Side-chain changes in a nanobody modelled against HapK

The surface covered by this nanobody is a largely helical patch of the REDY-like protein HapK from Alphaproteobacteria. One part is an alanine-rich helix that also carries glutamine and histidine and ends at a glycine. The other presents methionine, valine, alanine and an aspartate. Every structure and effect on binding described here comes from prediction, and none has been measured.

Target sequence: MKFLLVVKLSLSKPFAHWAERFDQHSQARAAAGIEDVFRHPVIGEQAAVYAVRTTTPRAVHDMIYDPAVRGHIEESGFVIGSEQILVCDGEV

Starting nanobody (VHH, 116 residues): EVQLQASGGGLVQAGGSLRLSCAASRSLFDFYAVGWYRQAPGKQRELVASILYNGNTYYPDSVKGRFAISRDNAENTVYLQMNSLKPEDTAVYYCNTISFSGRQFWGQGTQVTVSS

Predicted complex (target, then binder):
């Protein structure tokens, strides 16, 4: 079953800075079975929302908290721990 | 910043097997992921197997159960065991590495041709 994960997160840096780094990591997510869908700034706050598809929702959480990539995630402005994750049916 | 050399391609009958090798010029521990991709004429390059630094593997449905990726860290070499080959598997196969920052490095391709 494919899931759609919608993630909202707070940013310590502008959206464009985060989005560039998010996009740079797209192939690493793909190698882990995570397919990018969209990413957008949130109007009225320094935050982003993005969505991915995967058969393994745990892989998304595990990548966010993976110490091997933590420096990259922090440098992007992703405020770790601020994320809100919705796990949705990705087949409808 | 890494040289990748893929080898082991060739002509094989449908139902047969091949083992591809990808030798890296530096330690595989330097990379987040190592993967095998293929490109048939007129088609986009597609991932067929990956192995992450922590040993986790991923396969798309088209090859799951038929292909197996593995690595030999002492030899800095990644393998793709391809079993139950079909004519649809005919393509140029490439290996790549992905750094912890998401940067990709590509090797030269090796041709796999599966005859009916």
């Amino acid at each position: 079953m494919k899931f759609l994960l919608v993630v909202k997160l707070s940013l310590s840096k502008p959206f464009a800075h985060w989005a560039e780094r998010f996009d740079q990591h797209s192939q690493a997510r793909a190698a882990a079975g995570i397919e990018d869908v969209f990413r957008h700034p949130v109007i009225g706050e320094q935050a982003a929302v993005y969505a991915v598809r995967t058969t393994t929702p745990r892989a998304v959480h595990d990548m966010i908290y993976d110490p091997a990539v933590r420096g990259h995630i922090e440098e992007s402005g992703f405020v770790i721990g601020s994320e809100q994750i919705l796990v949705c049916d990705g087949e409808v | 910043e890494v040289q990748l050399q893929a080898s082991g391609g060739g002509l094989v009958q449908a139902g047969g097997s091949l083992r591809l090798s990808c030798a890296a010029s530096r330690s595989l521990f330097d990379f987040y992921a190592v993967g095998w991709y293929r490109q048939a004429p007129g088609k986009q390059r597609e991932l067929v197997a990956s192995i992450l630094y922590n040993g986790n593997t991923y396969y798309p449905d088209s090859v799951k159960g038929r292909f197996a990726i593995s690595r030999d860290n002492a030899e800095n070499t990644v393998y793709l065991q391809m079993n139950s080959l079909k004519p649809e598997d005919t393509a140029v196969y490439y290996c790549n590495t992905i750094s912890f920052s998401g940067r990709q490095f590509w090797g030269q391709g090796t041709q796999v041709t599966v005859s009916s």

Residues are numbered sequentially along each chain, without an antibody numbering scheme. At the start, the binder's CDR1 reaches both parts of the patch through Tyr32. In CDR2, Ser50 hydrogen-bonds to the backbone of target Ala31 and Tyr53 to target Asp66, while Leu52 and Tyr58 cover the end of the helix. CDR3 contributes Ile98, Phe100 and Gln104. Each round applies one or two swaps to the baseline, the best design up to that point, and is judged against it.

1. L52P alters the CDR2 leucine that rests on target Ala31 and Ala32. The calculation strongly disfavors it, and the baseline stays. The variant cannot be placed reliably on the target, so its contacts are unknown. Proline has less reach than leucine and restricts the backbone, either of which could spoil the fit over the two alanines.

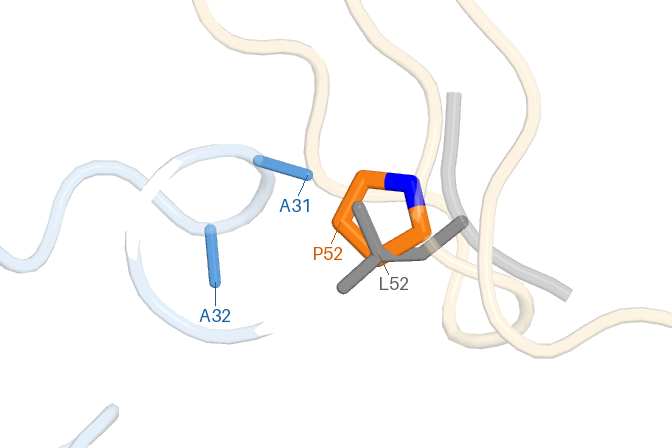
L52P beside target Ala31 and Ala32, with the old side chain gray, the new one orange and target residues blue. Only one of the repeated predictions is pictured each time, with dashes for its possible hydrogen bonds; the text counts only contacts that most of the models share.

2. Y32N replaces the CDR1 tyrosine that spans target Ala28, Met63 and Val69. The variant scores far below the baseline and is dropped. No dependable binding arrangement emerges. A short, polar amide is probably a poor substitute for a broad ring lying across three nonpolar side chains.

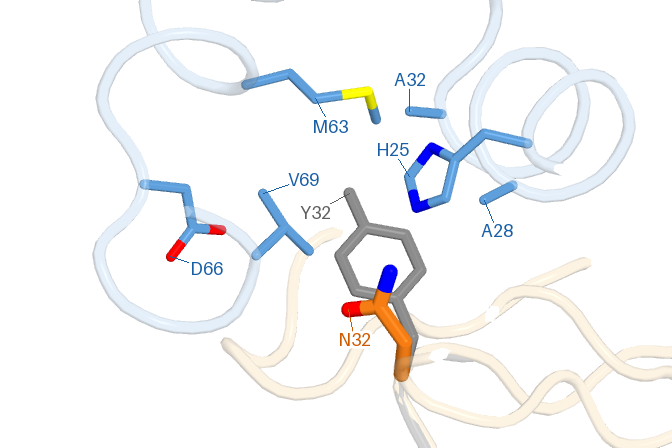
Y32N laid onto the earlier design's pose, near target Ala28, Met63 and Val69.

3. I98L exchanges one isomer for another in CDR3, where isoleucine touches target Gln27 and Ala28. By the score it is greatly inferior, so Ile98 remains. The position of the binder becomes uncertain. Because size and hydrophobicity hardly change, shape is the likely cause: isoleucine branches at the beta carbon, next to the backbone, and leucine one carbon farther out.

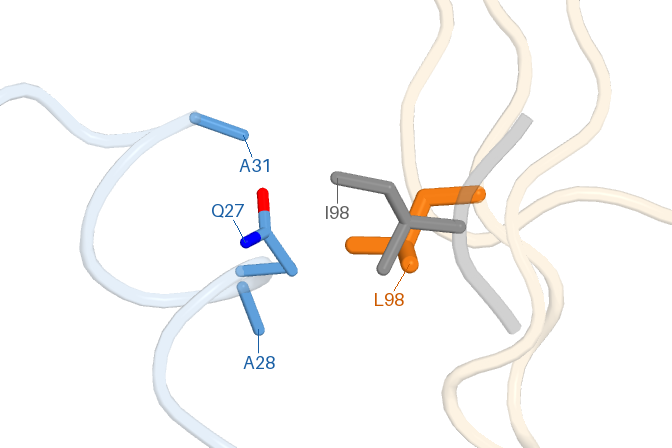
I98L with target Gln27, Ala28 and Ala31.

4. L52N+I98F changes the binder's leucine over target Ala31 and Ala32 and its isoleucine against Gln27 and Ala28. The modelled interaction gets much weaker, and neither swap is kept. The model settles on no trustworthy complex. Asparagine brings polarity to a methyl-covered surface and phenylalanine may crowd the helix, but their effects cannot be separated.

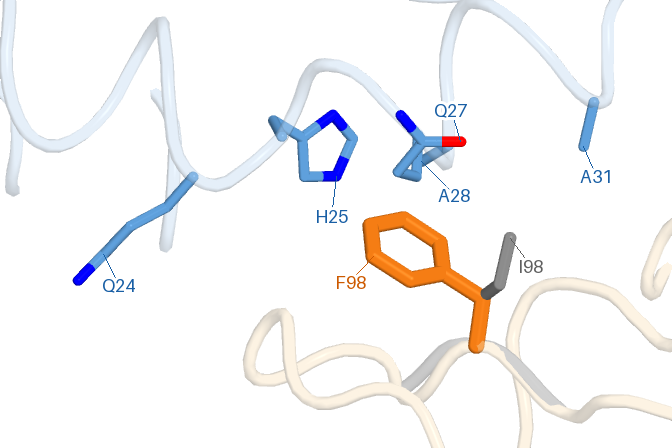
I98F laid onto the earlier design's pose, near target Gln27, Ala28 and Ala31.

5. L52F+Y58H acts on two CDR2 residues, the leucine on target Ala31 and Ala32 and the tyrosine on Gly33. The pair is heavily disfavored by the calculation and set aside. Again the docking is unreliable. Phenylalanine may be too bulky at 52, or the smaller, more polar histidine may cover the glycine poorly.

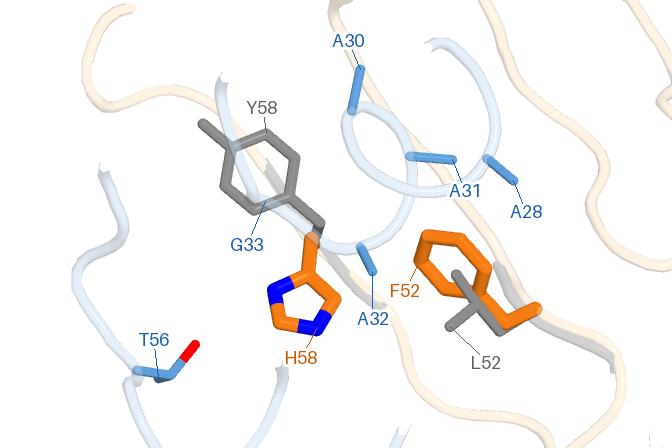
L52F+Y58H laid onto the earlier design's pose, around target Ala31, Ala32 and Gly33.

6. Y32L+Y58R replaces the binder ring that meets target Ala28, Met63 and Val69 and the one that meets Gly33. It scores far below the baseline, which is retained. There is no credible geometry to inspect. Leucine may lack the breadth needed at 32, although the flexible, charged arginine at 58 could equally be responsible.

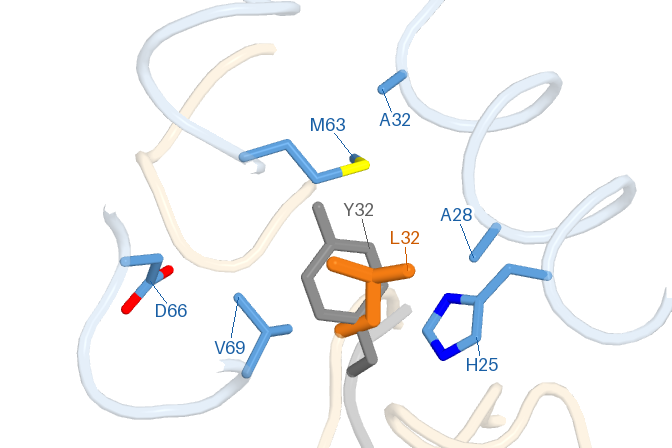
Y32L near target Ala28, Met63 and Val69.

7. I98V+Q104P modifies CDR3, where Ile98 touches target Gln27 and Ala28 and Gln104 also touches Gln27. The modelled interaction gets much stronger, and this design becomes the baseline. Valine and proline meet the same target residues as their predecessors, so the contacts alone do not explain the gain. Valine keeps the beta branch with one carbon fewer, and proline may stiffen the loop in a useful shape. The credit belongs to the pair.

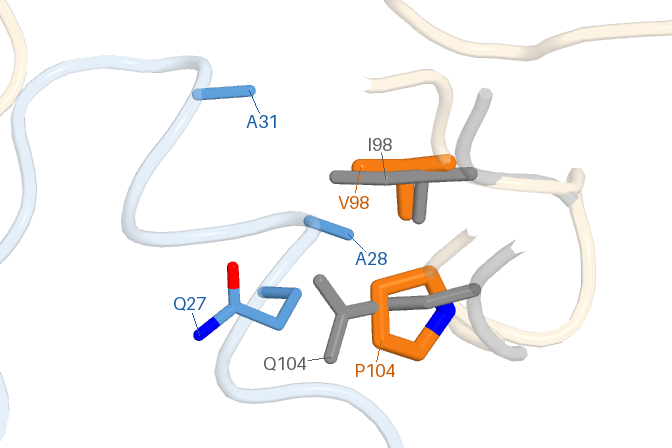
I98V+Q104P with target Gln27, Ala28 and Ala31.

8. N54R+G102L changes a CDR2 asparagine with no consistent target contact and a CDR3 glycine that only grazes target Gln24, His25, Gln27 and Ala28. The result is superior by the score, and both swaps carry forward. Leu102 now lies against target His25, Met63 and Val69, while Arg54 has no stable partner. The binder's Ser101 also gains contact with target His72, and its Trp106 with Gln27. Leucine plausibly fills space that glycine left empty, though neither swap is tested alone.

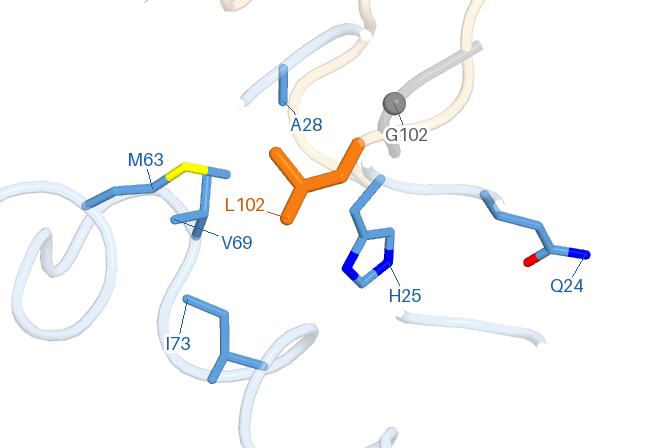
G102L among target residues including His25, Met63 and Val69.

9. V98R replaces the binder valine that sits against target Gln27 and Ala28. The calculation disfavors it by a wide margin, so valine stays. The complex is no longer well defined. A long, charged side chain seems ill suited to this close approach to the helix, in keeping with the shape sensitivity suggested by leucine.

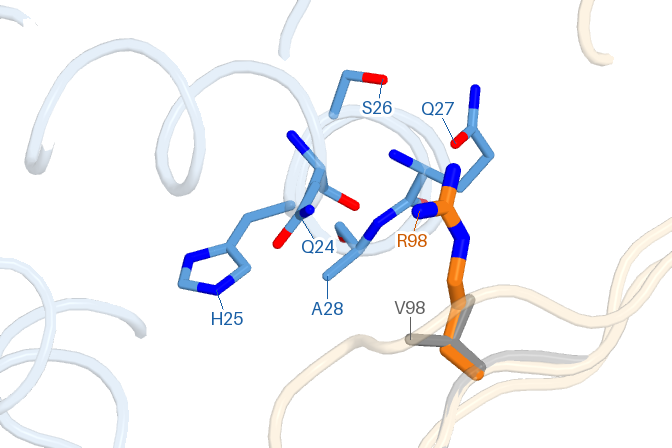
V98R laid onto the earlier design's pose, near target Gln27 and Ala28.

10. Y32R+P104E alters the binder's tyrosine, here touching target Ala28 and Val69, and its proline against Gln27. This variant is far inferior by the score and is discarded. Its placement is doubtful. Arginine would put a charge on a nonpolar patch, and glutamate would remove any rigidity that proline supplies. Either could account for the loss.

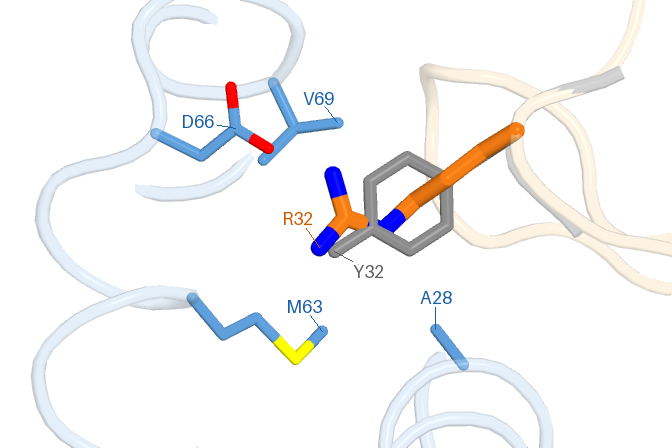
Y32R laid onto the earlier design's pose, near target Ala28, Met63, Asp66 and Val69.

11. V98L+L102T changes two CDR3 residues, the valine on target Gln27 and Ala28 and the leucine on His25, Met63 and Val69. The modelled interaction weakens sharply, and the baseline stands. No reliable complex is predicted. Leucine at 98 was already costly alone in round 3 and may be sufficient explanation, though the shorter, more polar threonine could also lose the reach of Leu102.

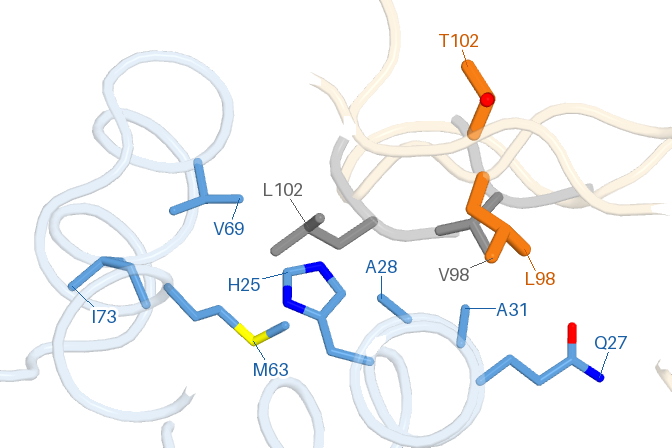
V98L+L102T with target residues including His25, Gln27, Ala28, Met63 and Val69.

12. F29S replaces a CDR1 phenylalanine that makes no lasting contact with the target. The variant scores above the baseline and takes its place. Serine makes no such contact either, so any benefit is presumably indirect, perhaps through the way the binder's loops settle. In this new baseline, the binder's Arg54 forms a salt bridge with target Asp66, and Leu102 touches His25 and Val69 but no longer Met63.

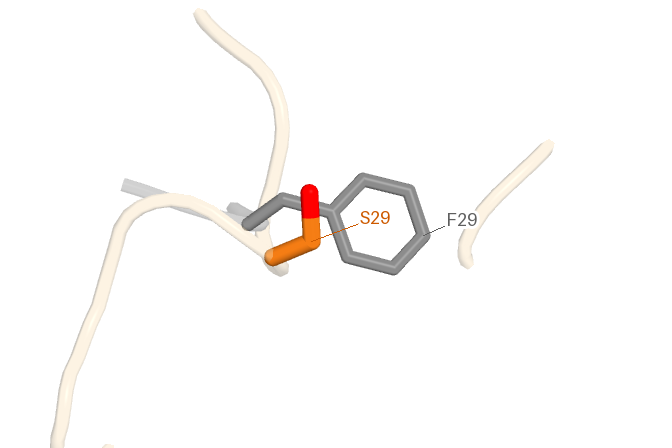
F29S, with no target residue close enough to be drawn.

13. R54M+S101T changes the binder arginine paired with target Asp66 and the serine beside His72. The calculation strongly disfavors the combination, and it is not adopted. Thr101 still touches His72, but Met54 has no regular contact with the target. Methionine is long like arginine but uncharged, making the lost salt bridge the likeliest cause. A cost from threonine's extra methyl group cannot be excluded.

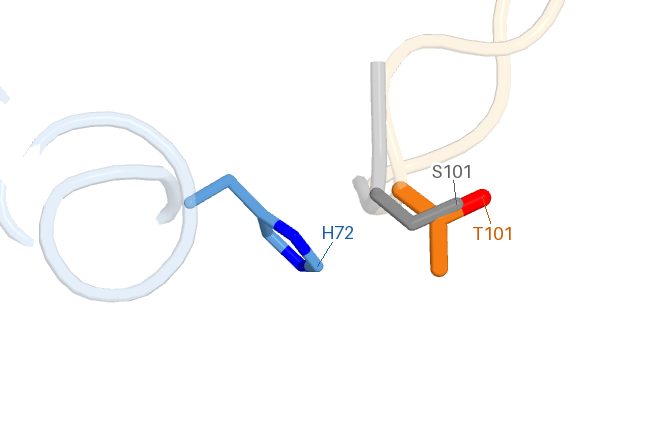
S101T beside target His72.

14. Y53E+P104T replaces the binder tyrosine that leans on and hydrogen-bonds to target Asp66, along with the proline on Gln27. It falls far below the baseline in score and is rejected. Glu53 loses hold of the target, while Thr104 still meets Gln27. The binder's Tyr32 and Tyr37 gain hydrogen bonds to Asp66 and Gln27, respectively, but Tyr32 leaves Met63 and Leu52 leaves Ala32. Repulsion between glutamate and aspartate may shift the interface, and losing proline may loosen CDR3. The new hydrogen bonds do not compensate.

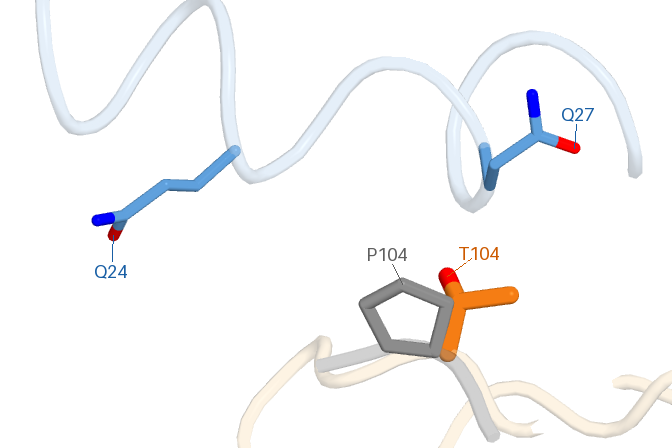
P104T with target Gln24 and Gln27.

15. L52N+S101D changes the binder's leucine on target Ala31 and Ala32 and its serine next to His72. The modelled interaction gets much weaker, leaving the baseline unchanged. Asp101 keeps the His72 contact, but Asn52 no longer engages the target. The two tyrosine hydrogen bonds of round 14 reappear, and the binder's Leu47 reaches Ala31, while Tyr32 loses Ala28. Loss of nonpolar cover over the alanines is a plausible cause, although the new charge at 101 may contribute.

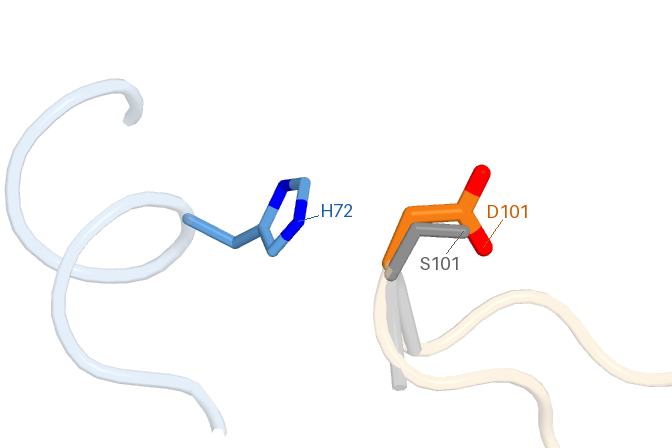
S101D beside target His72.

16. S101R+L102V alters neighbors in CDR3, the serine at target His72 and the leucine at His25 and Val69. The variant is much inferior by the score, and neither swap is carried forward. Arg101 still meets His72, whereas Val102 makes no persistent contact. The binder's Phe100 moves from target Ala68 toward His25, Ala28 and Met63, and Trp106 loses Gln27. Valine is probably too short for the site, with Phe100 shifting into the vacancy, though the larger arginine could also drive the rearrangement.

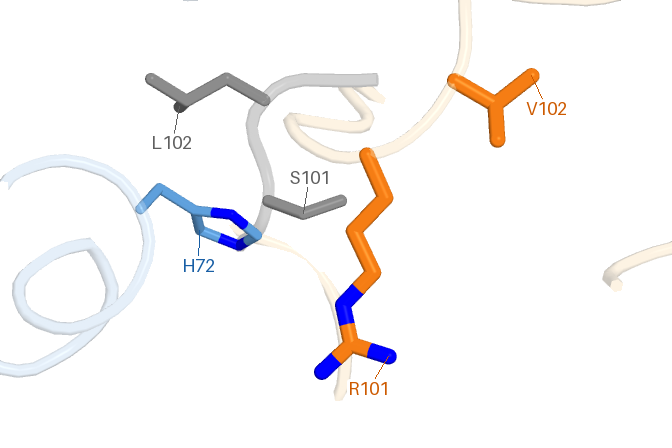
S101R+L102V near target His72, with the old binder laid onto the new pose.

The best design overall is the baseline from round 12, carrying F29S+N54R+I98V+G102L+Q104P. It scores far above the starting nanobody, and its interface is predicted with confidence.

Final nanobody: EVQLQASGGGLVQAGGSLRLSCAASRSLSDFYAVGWYRQAPGKQRELVASILYRGNTYYPDSVKGRFAISRDNAENTVYLQMNSLKPEDTAVYYCNTVSFSLRPFWGQGTQVTVSS

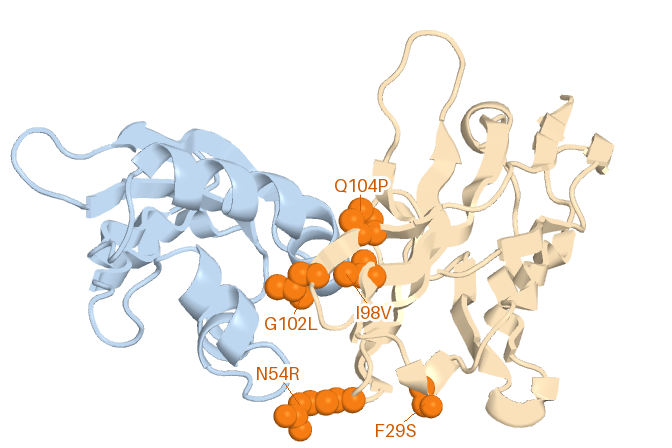
The whole final complex, with the target pale blue, the binder pale orange and side chains that differ from the start as orange spheres.

Against this target, the predictions favor closely fitted, mostly nonpolar side chains along the alanine-rich helix. The binder's Leu52 covers target Ala31 and Ala32, Ser50 hydrogen-bonds to the Ala31 backbone, Tyr58 covers Gly33 and framework Leu47 touches Ala30. Position 98 appears to need a compact, beta-branched residue against Gln27 and Ala28. Valine there is favored together with Pro104, which joins Trp106 at Gln27.

Between the two parts of the patch, the predictions favor the broad ring of binder Tyr32 across target Ala28, Met63 and Val69, and the reach of Leu102 toward His25 and Val69. Target Asp66 is suited by a hydrogen-bond donor and a positive charge, supplied by Tyr53 and Arg54. The binder's Phe100 and small Ser101 meet target Ala68 and His72, and serine is preferred to phenylalanine at the noncontacting position 29.

The changes most clearly to avoid, each disfavored alone, are proline at binder position 52, asparagine at 32, and leucine or arginine at 98. Paired swaps give less certain warnings against polar or bulky residues at 52, an acid at 53, losing the charge at 54, replacing Tyr58 or Pro104, enlarging 101 and shortening 102.